A glutamate on a helix of the bacterial nitrogen regulatory protein P-II stands out in this site, because the nanobody studied here meets it with backbone, side-chain packing and charge at once. Nothing is measured in a lab: the structures are predicted, and each effect is judged by computation.

Target: MKKIEAIVRPEKLEPLKDALLKQQVNGLTINQVLGCGKQYGFTEYVRGNTIIMNTLPKIEIMLVVPDERLEEIIETIISIAQTGKFGDGKIFVTEVTDCIRIRTKERGEKAL

Starting nanobody: EVQLVESGGGLVQAGGSLRLSCVASGITLEDHALAWYRQPPGNERDWVATIFKELTNYADSVKGRFTVSRDNAKNTLYLQMNSLEPEDTATYYCWDLRSRIWGQGTLVTVSS

This is the structural model for those sequences.
């Protein structure tokens, strides 16, 4: 099993949800986050000091898929989220050794 | 053994139209995310459009003027380019995300 963590632009959340639901993924975890990278941030003045904010709002989408679905889901995310500009985000892929459904104690891909 | 072969480039006047083709072998286009990129003279390759299944996405600079499509029976990707501008002058490449294979490119020149 693979865990996919995608950091994307906030406006891409709804089309990503719609596409992934149509592809019958087993669920999404969605977080609102701040991203910091090579993009320019906003400058703010706070309490007599200049603070440079180099962070922007992003959405994190997390899901776990069977190995055989990994490439399909990556291709879906890129096809929707790409703009070609700095700040498009990243996809992180990690191995998941087990998934356990709390209600039933089911293990592995059946618990997805 | 994956090959992508672009065609349909040429010289066209501003405001004109062209249709580019990318014929694939060694893959089934329907199952892969495919993209069009372009490289203006003396510049880096820029993303233009992506298609995966029914999902399409475009760079802002071409949205409304360019249309990506495919013919699964011919294993062919298309780029319909309308309302061409001199800034669209570039070598156009098709690219398969999964295999990371580029085509040879087809030159488009838009004269004023």
């Amino acid at each position: 099993m693979k865990k996919i963590e995608a950091i994307v632009r906030p406006e891409k959340l709804e089309p990503l949800k719609d596409a992934l639901l149509k592809q019958q993924v087993n669920g999404l975890t969605i977080n609102q986050v701040l991203g910091c990278g090579k993009q320019y941030g906003f400058t703010e003045y706070v309490r007599g000091n200049t603070i440079i904010m180099n962070t922007l709002p992003k959405i994190e989408i997390m899901l776990v898929v069977p190995d055989e679905r990994l490439e399909e889901i990556i291709e879906t995310i890129i096809s929707i989220a790409q703009t070609g500009k700095f700040g498009d985000g990243k996809i992180f892929v990690t191995e998941v050794t087990d998934c356990i459904r709390i209600r039933t104690k089911e293990r592995g891909e059946k618990a997805l | 053994e994956v090959q992508l072969v672009e065609s349909g480039g040429g010289l066209v006047q501003a405001g004109g139209s062209l249709r580019l083709s990318c014929v694939a072998s060694g893959i089934t286009l329907e199952d892969h995310a495919l993209a069009w990129y372009r490289q203006p003279p003396g510049n880096e390759r820029d993303w233009v459009a992506t298609i995966f299944k029914e999902l399409t996405n475009y760079a802002d600079s071409v949205k409304g003027r360019f249309t990506v499509s495919r013919d699964n029976a011919k294993n062919t990707l298309y780029l319909q380019m309308n309302s061409l501008e001199p800034e669209d002058t570039a070598t156009y490449y098709c690219w398969d995300l999964r295999s990371r294979i580029w085509g040879q490119g087809t030159l488009v020149t838009v004269s004023s």

Numbering is sequential along each chain and follows no antibody scheme. That glutamate is the target's Glu75, held by the binder's Ala33 and Arg98. The binder's CDR2 loop lies along the same helix, while its framework residues Tyr37, Trp47 and Asp60 meet the target loop from Gln82 to Lys85. Every replacement is in the binder, and each mutant is compared with the working design, the best so far.

## Mutant 1: position 52

What does p.Phe52Tyr do in CDR2?

Result: The mutant ranks far worse. Phe52 rests against the target's Glu72, Glu75 and Thr76, but with tyrosine no reliable complex is predicted. The added hydroxyl may be hard to fit in these surroundings.

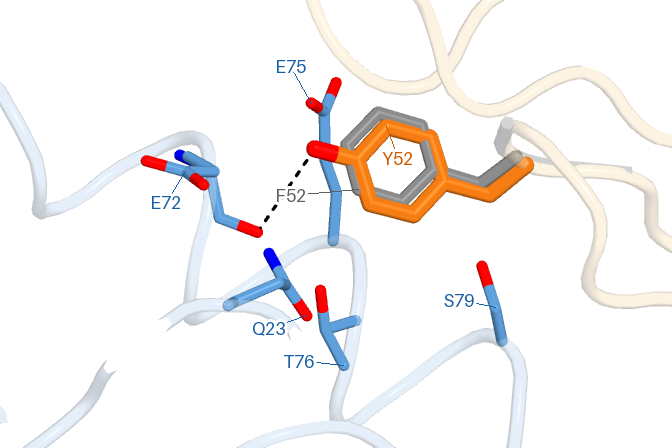
p.Phe52Tyr near the target's Glu72, Glu75 and Thr76, with the old side chain gray, the new one orange and target residues blue. Throughout, dashed lines are the polar contacts of just the one model drawn; only those that persist from model to model count as bonds in the text.

## Mutant 2: position 57

How does p.Asn57Gln, also in CDR2, fare?

Result: The modelled interaction gets much weaker. Asn57 hydrogen-bonds to the target backbone at Ser79, Ile80 and Gln82, whereas the mutant has no dependable placement. Glutamine carries the same amide one carbon farther out, probably overshooting those partners.

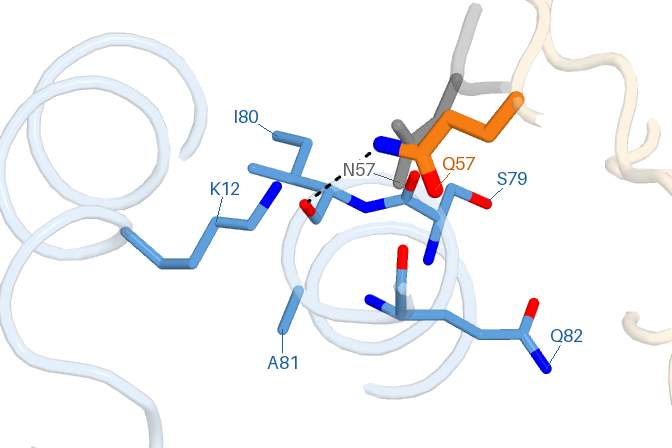
p.Asn57Gln beside the target's Ser79, Ile80 and Gln82.

## Mutant 3: position 52

What about a larger ring, with p.Phe52Trp?

Result: It ranks far worse, and the binding arrangement becomes uncertain. The double ring may be too bulky for the space phenylalanine fills against the target helix.

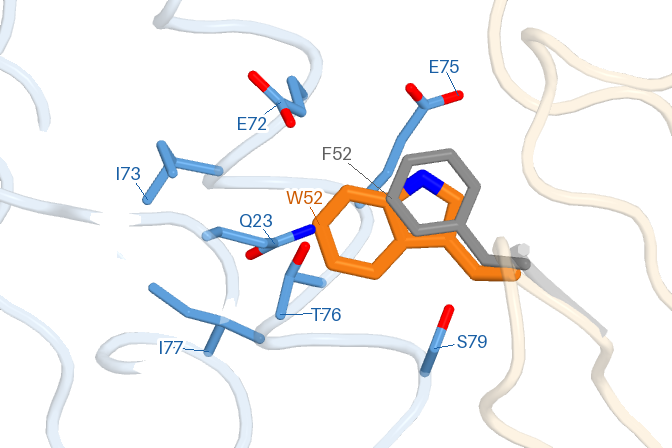
p.Phe52Trp laid onto the earlier design's pose, near the target's Glu72, Glu75 and Thr76.

## Mutant 4: position 29

Does p.Leu29Met in CDR1 matter?

Result: The modelled interaction gets stronger, and Met29 joins the working design. Neither side chain keeps in contact with the target. Elsewhere, the binder's Asp96 no longer sits close to the target's Glu75, so the gain may come indirectly from easing repulsion between these acids.

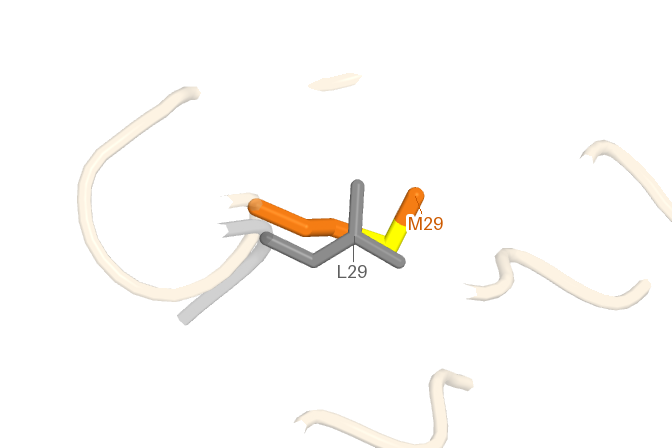
p.Leu29Met, with no target residue close enough to draw.

## Mutant 5: position 52

With Met29 present, what does p.Phe52Tyr do?

Result: Again it ranks far worse. The ring's packing on the target's Glu72, Glu75 and Thr76 gives way to an uncertain complex, so Met29 alone does not make tyrosine acceptable.

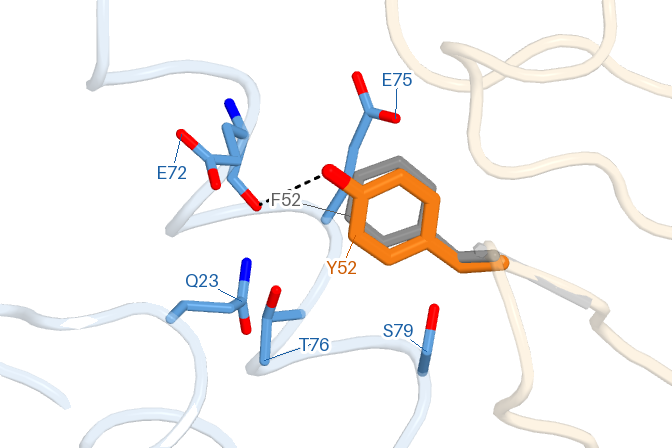
p.Phe52Tyr near the target's Glu72, Glu75 and Thr76.

## Mutant 6: positions 34, 52 and 55

How do p.Leu34Gln in CDR1 and p.Phe52Val and p.Leu55Phe in CDR2 fare together?

Result: The modelled interaction is much weaker, with no trustworthy docking. Valine removes the ring from the target helix, and phenylalanine adds bulk where Leu55 touches the target's Thr76 and Ile80. Leu34 has no lasting target contact, but a polar substitute could disturb the binder's core. Any of these could be responsible.

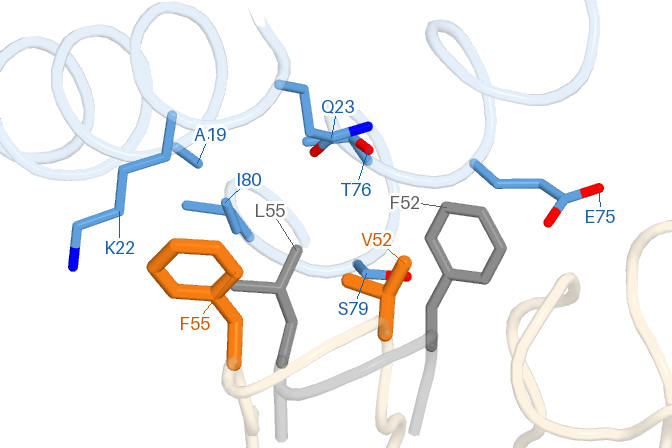
p.Leu55Phe and p.Phe52Val near the target's Glu75, Thr76 and Ile80.

## Mutant 7: positions 28, 52 and 55

What happens when p.Thr28Lys in CDR1 accompanies p.Phe52Tyr and p.Leu55Ile?

Result: This mutant ranks better, and all three replacements are kept. Tyr52 lies against the target's Glu75 and Thr76, giving up Glu72. Position 55 trades the target's Thr76 for Ser79 while keeping Ile80. Position 28 has no stable contact either way, and the binder's Trp47 leaves the target's Gly84.

Isoleucine branches closer to the backbone than leucine, which may make room for tyrosine, although no replacement can be credited separately.

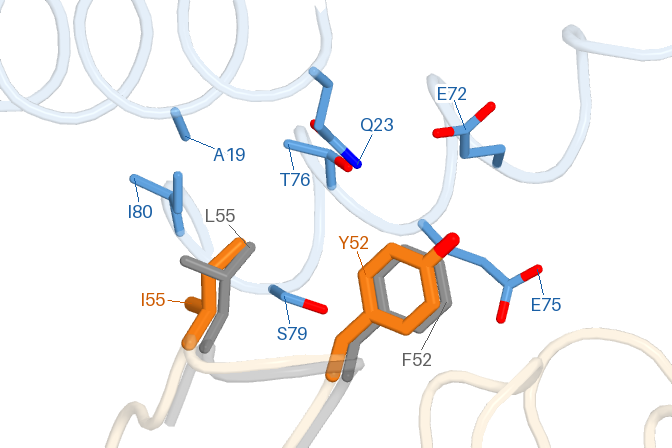
p.Phe52Tyr and p.Leu55Ile near the target's Glu75, Thr76, Ser79 and Ile80.

## Mutant 8: positions 55 and 98

What follows from the conservative pair p.Ile55Val and, in CDR3, p.Arg98Lys?

Result: The ranking is far worse, and no convincing complex emerges. Valine has less reach toward the target's Ser79 and Ile80. Arg98 packs against the target's Glu71 and Glu75 and forms a salt bridge with Glu75; lysine keeps the charge but lacks the flat guanidinium group. Either loss could matter.

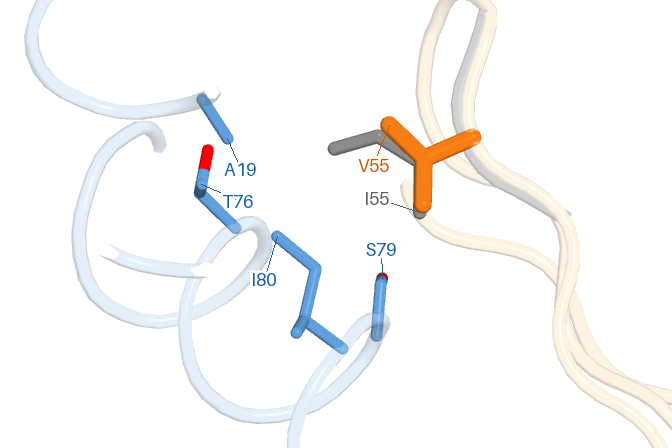
p.Ile55Val laid onto the earlier design's pose, near the target's Ser79 and Ile80.

## Mutant 9: positions 53 and 55

How do p.Lys53Arg and p.Ile55Leu fare in CDR2?

Result: The modelled interaction gets much weaker. Arg53 keeps lysine's salt bridge to the target's Glu72 and adds packing there, and the binder's Trp47 regains the target's Gly84. Leu55, however, touches Ile80 without Ser79. Tyr52 with Leu55 also fares badly in mutants 1 and 5, which suggests a poor pairing, though arginine may contribute.

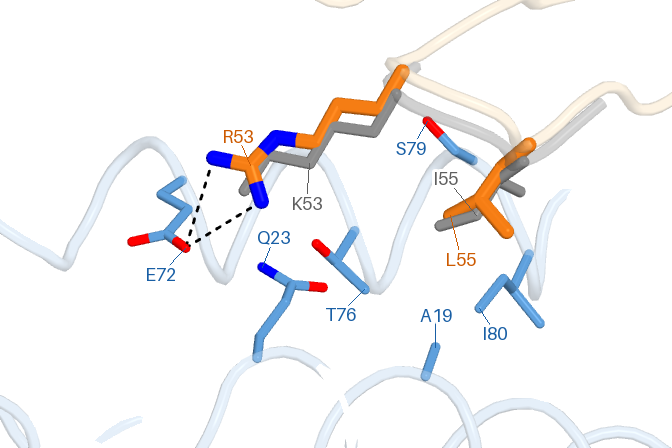
p.Ile55Leu and p.Lys53Arg near the target's Glu72, Ser79 and Ile80.

## Mutant 10: positions 50 and 57

What do p.Thr50Leu and p.Asn57His do to CDR2?

Result: Together they rank far worse, leaving the binder's placement uncertain. Thr50 sits against the target's Ser79, and Asn57 bonds to the backbone there. Both new side chains are larger and may crowd the end of the helix, but their effects cannot be separated.

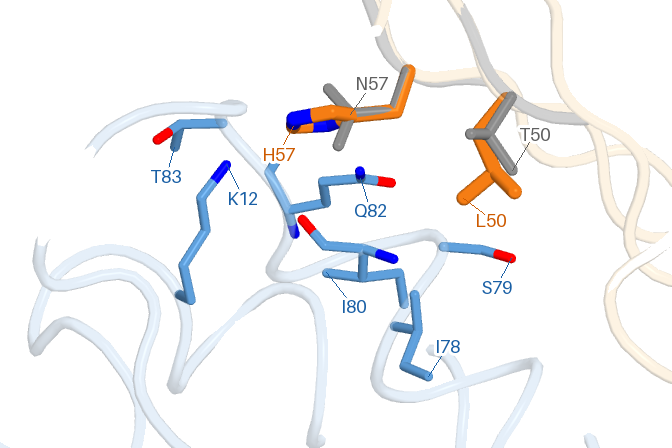
p.Asn57His and p.Thr50Leu laid onto the earlier design's pose, near the target's Ser79, Ile80 and Gln82.

## Mutant 11: position 57

What about a smaller polar side chain, with p.Asn57Ser?

Result: A much weaker interaction is modelled, without a reliable arrangement. Serine's short hydroxyl probably cannot reproduce the amide's bonds to the target backbone at Ser79, Ile80 and Gln82.

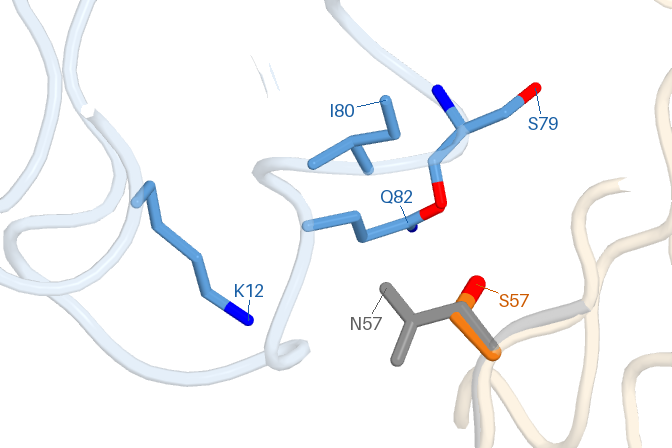
p.Asn57Ser laid onto the earlier design's pose, near the target's Ser79, Ile80 and Gln82.

## Mutant 12: position 54

How does p.Glu54Leu in CDR2 compare?

Result: It ranks worse. Glu54 only grazes the target's Lys22, and leucine finds no lasting contact, although the binder's Trp47 again reaches the target's Gly84. Even a loosely placed negative charge seems useful near that lysine.

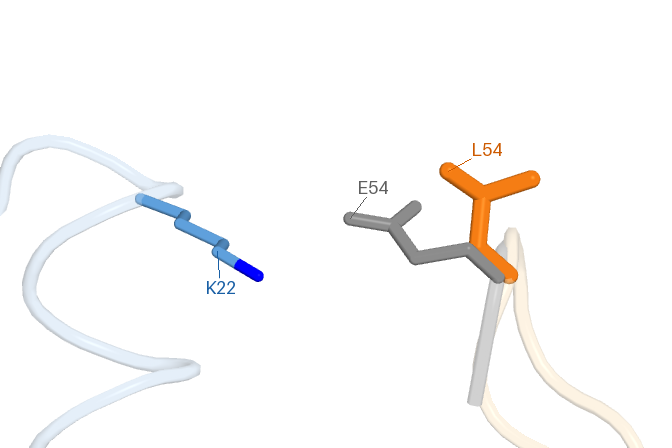
p.Glu54Leu near the target's Lys22.

## Mutant 13: positions 54 and 56

What comes of p.Glu54Asp with its CDR2 neighbour p.Thr56Leu?

Result: The modelled interaction gets stronger, so both enter the working design. Asp54 turns a glancing contact with the target's Lys22 into a salt bridge, while position 56 has no persistent contact before or after. The shorter acid may hold its charge in a better spot, but a contribution from Leu56 cannot be excluded.

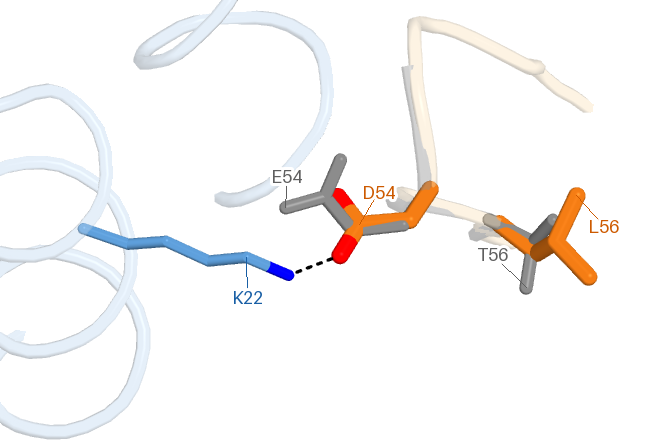
p.Glu54Asp and p.Thr56Leu, with the target's Lys22.

## Mutant 14: position 57

In this revised CDR2, how does p.Asn57Gln fare?

Result: Once more the ranking is far worse. Asn57's bonds to the target backbone give way to an uncertain complex. With serine also faring badly, the position appears to need both the amide and its exact reach.

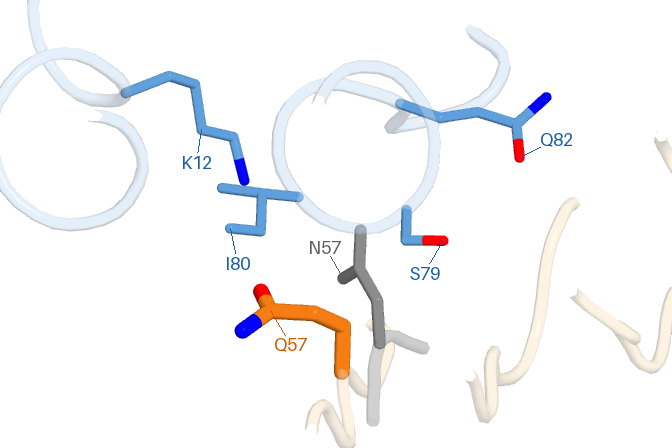
p.Asn57Gln beside the target's Ser79, Ile80 and Gln82.

## Mutant 15: positions 33 and 98

What do p.Ala33Ile in CDR1 and p.Arg98Glu in CDR3 do?

Result: The modelled interaction gets much weaker, and no dependable docking remains. Ala33 lies against the target's Glu75 and hydrogen-bonds to it through its backbone, an approach isoleucine could obstruct. Glu98 replaces a salt-bridge partner with a like charge near the target's Glu71 and Glu75. Either could explain the result.

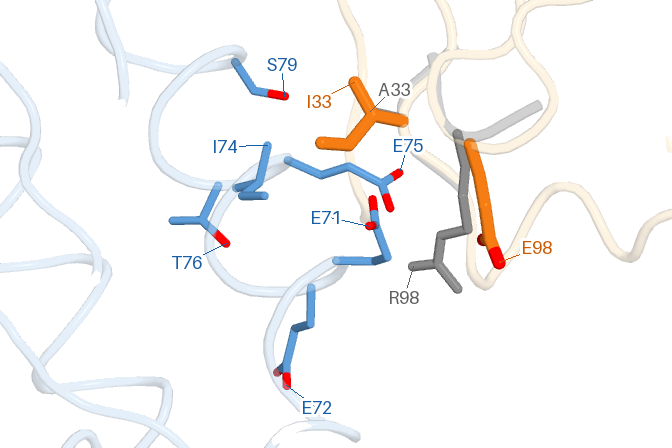
p.Ala33Ile and p.Arg98Glu laid onto the earlier design's pose, near the target's Glu71 and Glu75.

## Mutant 16: position 99

Does p.Ser99Lys in CDR3 make a difference?

Result: It ranks better and is carried forward. Neither residue holds a contact with the target, so contacts do not explain the gain. Longer-range attraction to the acidic helix is one possibility.

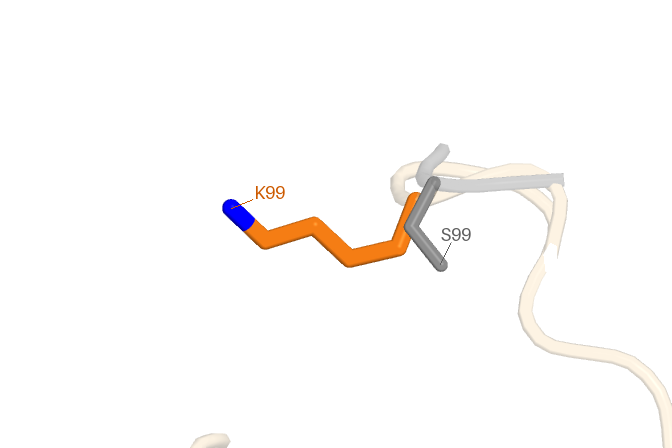
p.Ser99Lys, with no target residue close enough to draw.

## Mutant 17: positions 52, 53 and 98

How do p.Tyr52Lys, p.Lys53Tyr and p.Arg98Asn fare together?

Result: The mutant ranks far worse, with no credible complex predicted. It removes the ring lying on the target's Glu75 and Thr76, along with the positive charges paired with Glu72 and Glu75. The new Lys52 apparently cannot compensate, though the individual costs are unknown.

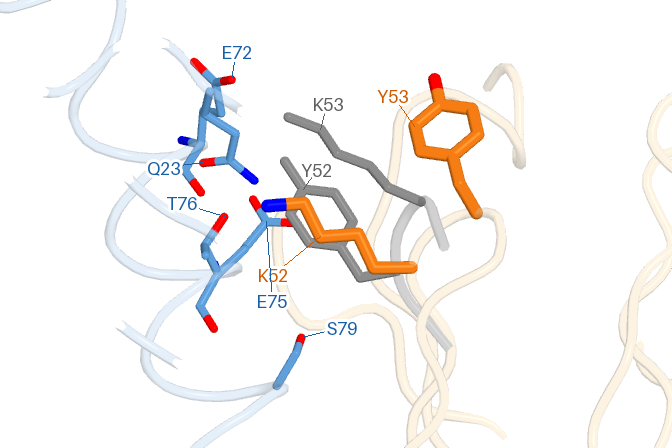
p.Tyr52Lys and p.Lys53Tyr laid onto the earlier design's pose, near the target's Glu72, Glu75 and Thr76.

## What this target wants

The best design is mutant 16, which ranks far better than the start and has a confidently predicted interface. It carries p.Thr28Lys, p.Leu29Met, p.Phe52Tyr, p.Glu54Asp, p.Leu55Ile, p.Thr56Leu and p.Ser99Lys.

Final nanobody: EVQLVESGGGLVQAGGSLRLSCVASGIKMEDHALAWYRQPPGNERDWVATIYKDILNYADSVKGRFTVSRDNAKNTLYLQMNSLEPEDTATYYCWDLRKRIWGQGTLVTVSS

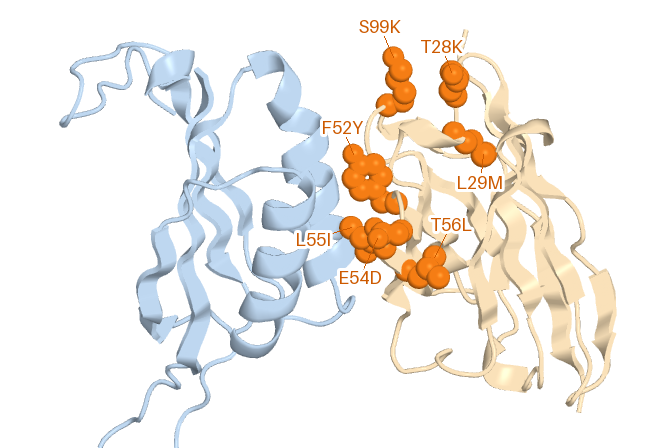
The whole final complex, with the target pale blue, the binder pale orange and side chains that differ from the start as orange spheres.

The predictions favor matching the target's charges with the binder's Arg98 at Glu75, Lys53 at Glu72 and Asp54 at Lys22. They favor a small Ala33 against Glu75, a compact Thr50 against Ser79, and Tyr52 together with Ile55 along the helix. The clearest requirement is Asn57, whose amide bonds to the target backbone at Ser79 and Gln82 in the final design.

The binder's Tyr37 and Trp47 hydrogen-bond to the target's Gln82, Asp60 pairs with Lys85, and Leu97 rests on Ile78, though none of these is varied. Met29 and Lys99 help without steady target contact.

The predictions argue against resizing Asn57, placing tryptophan at 52, pairing Tyr52 with Leu55, or swapping the acid at 54 for leucine. Replacing Arg98 also looks risky, although it is only ever changed alongside other residues.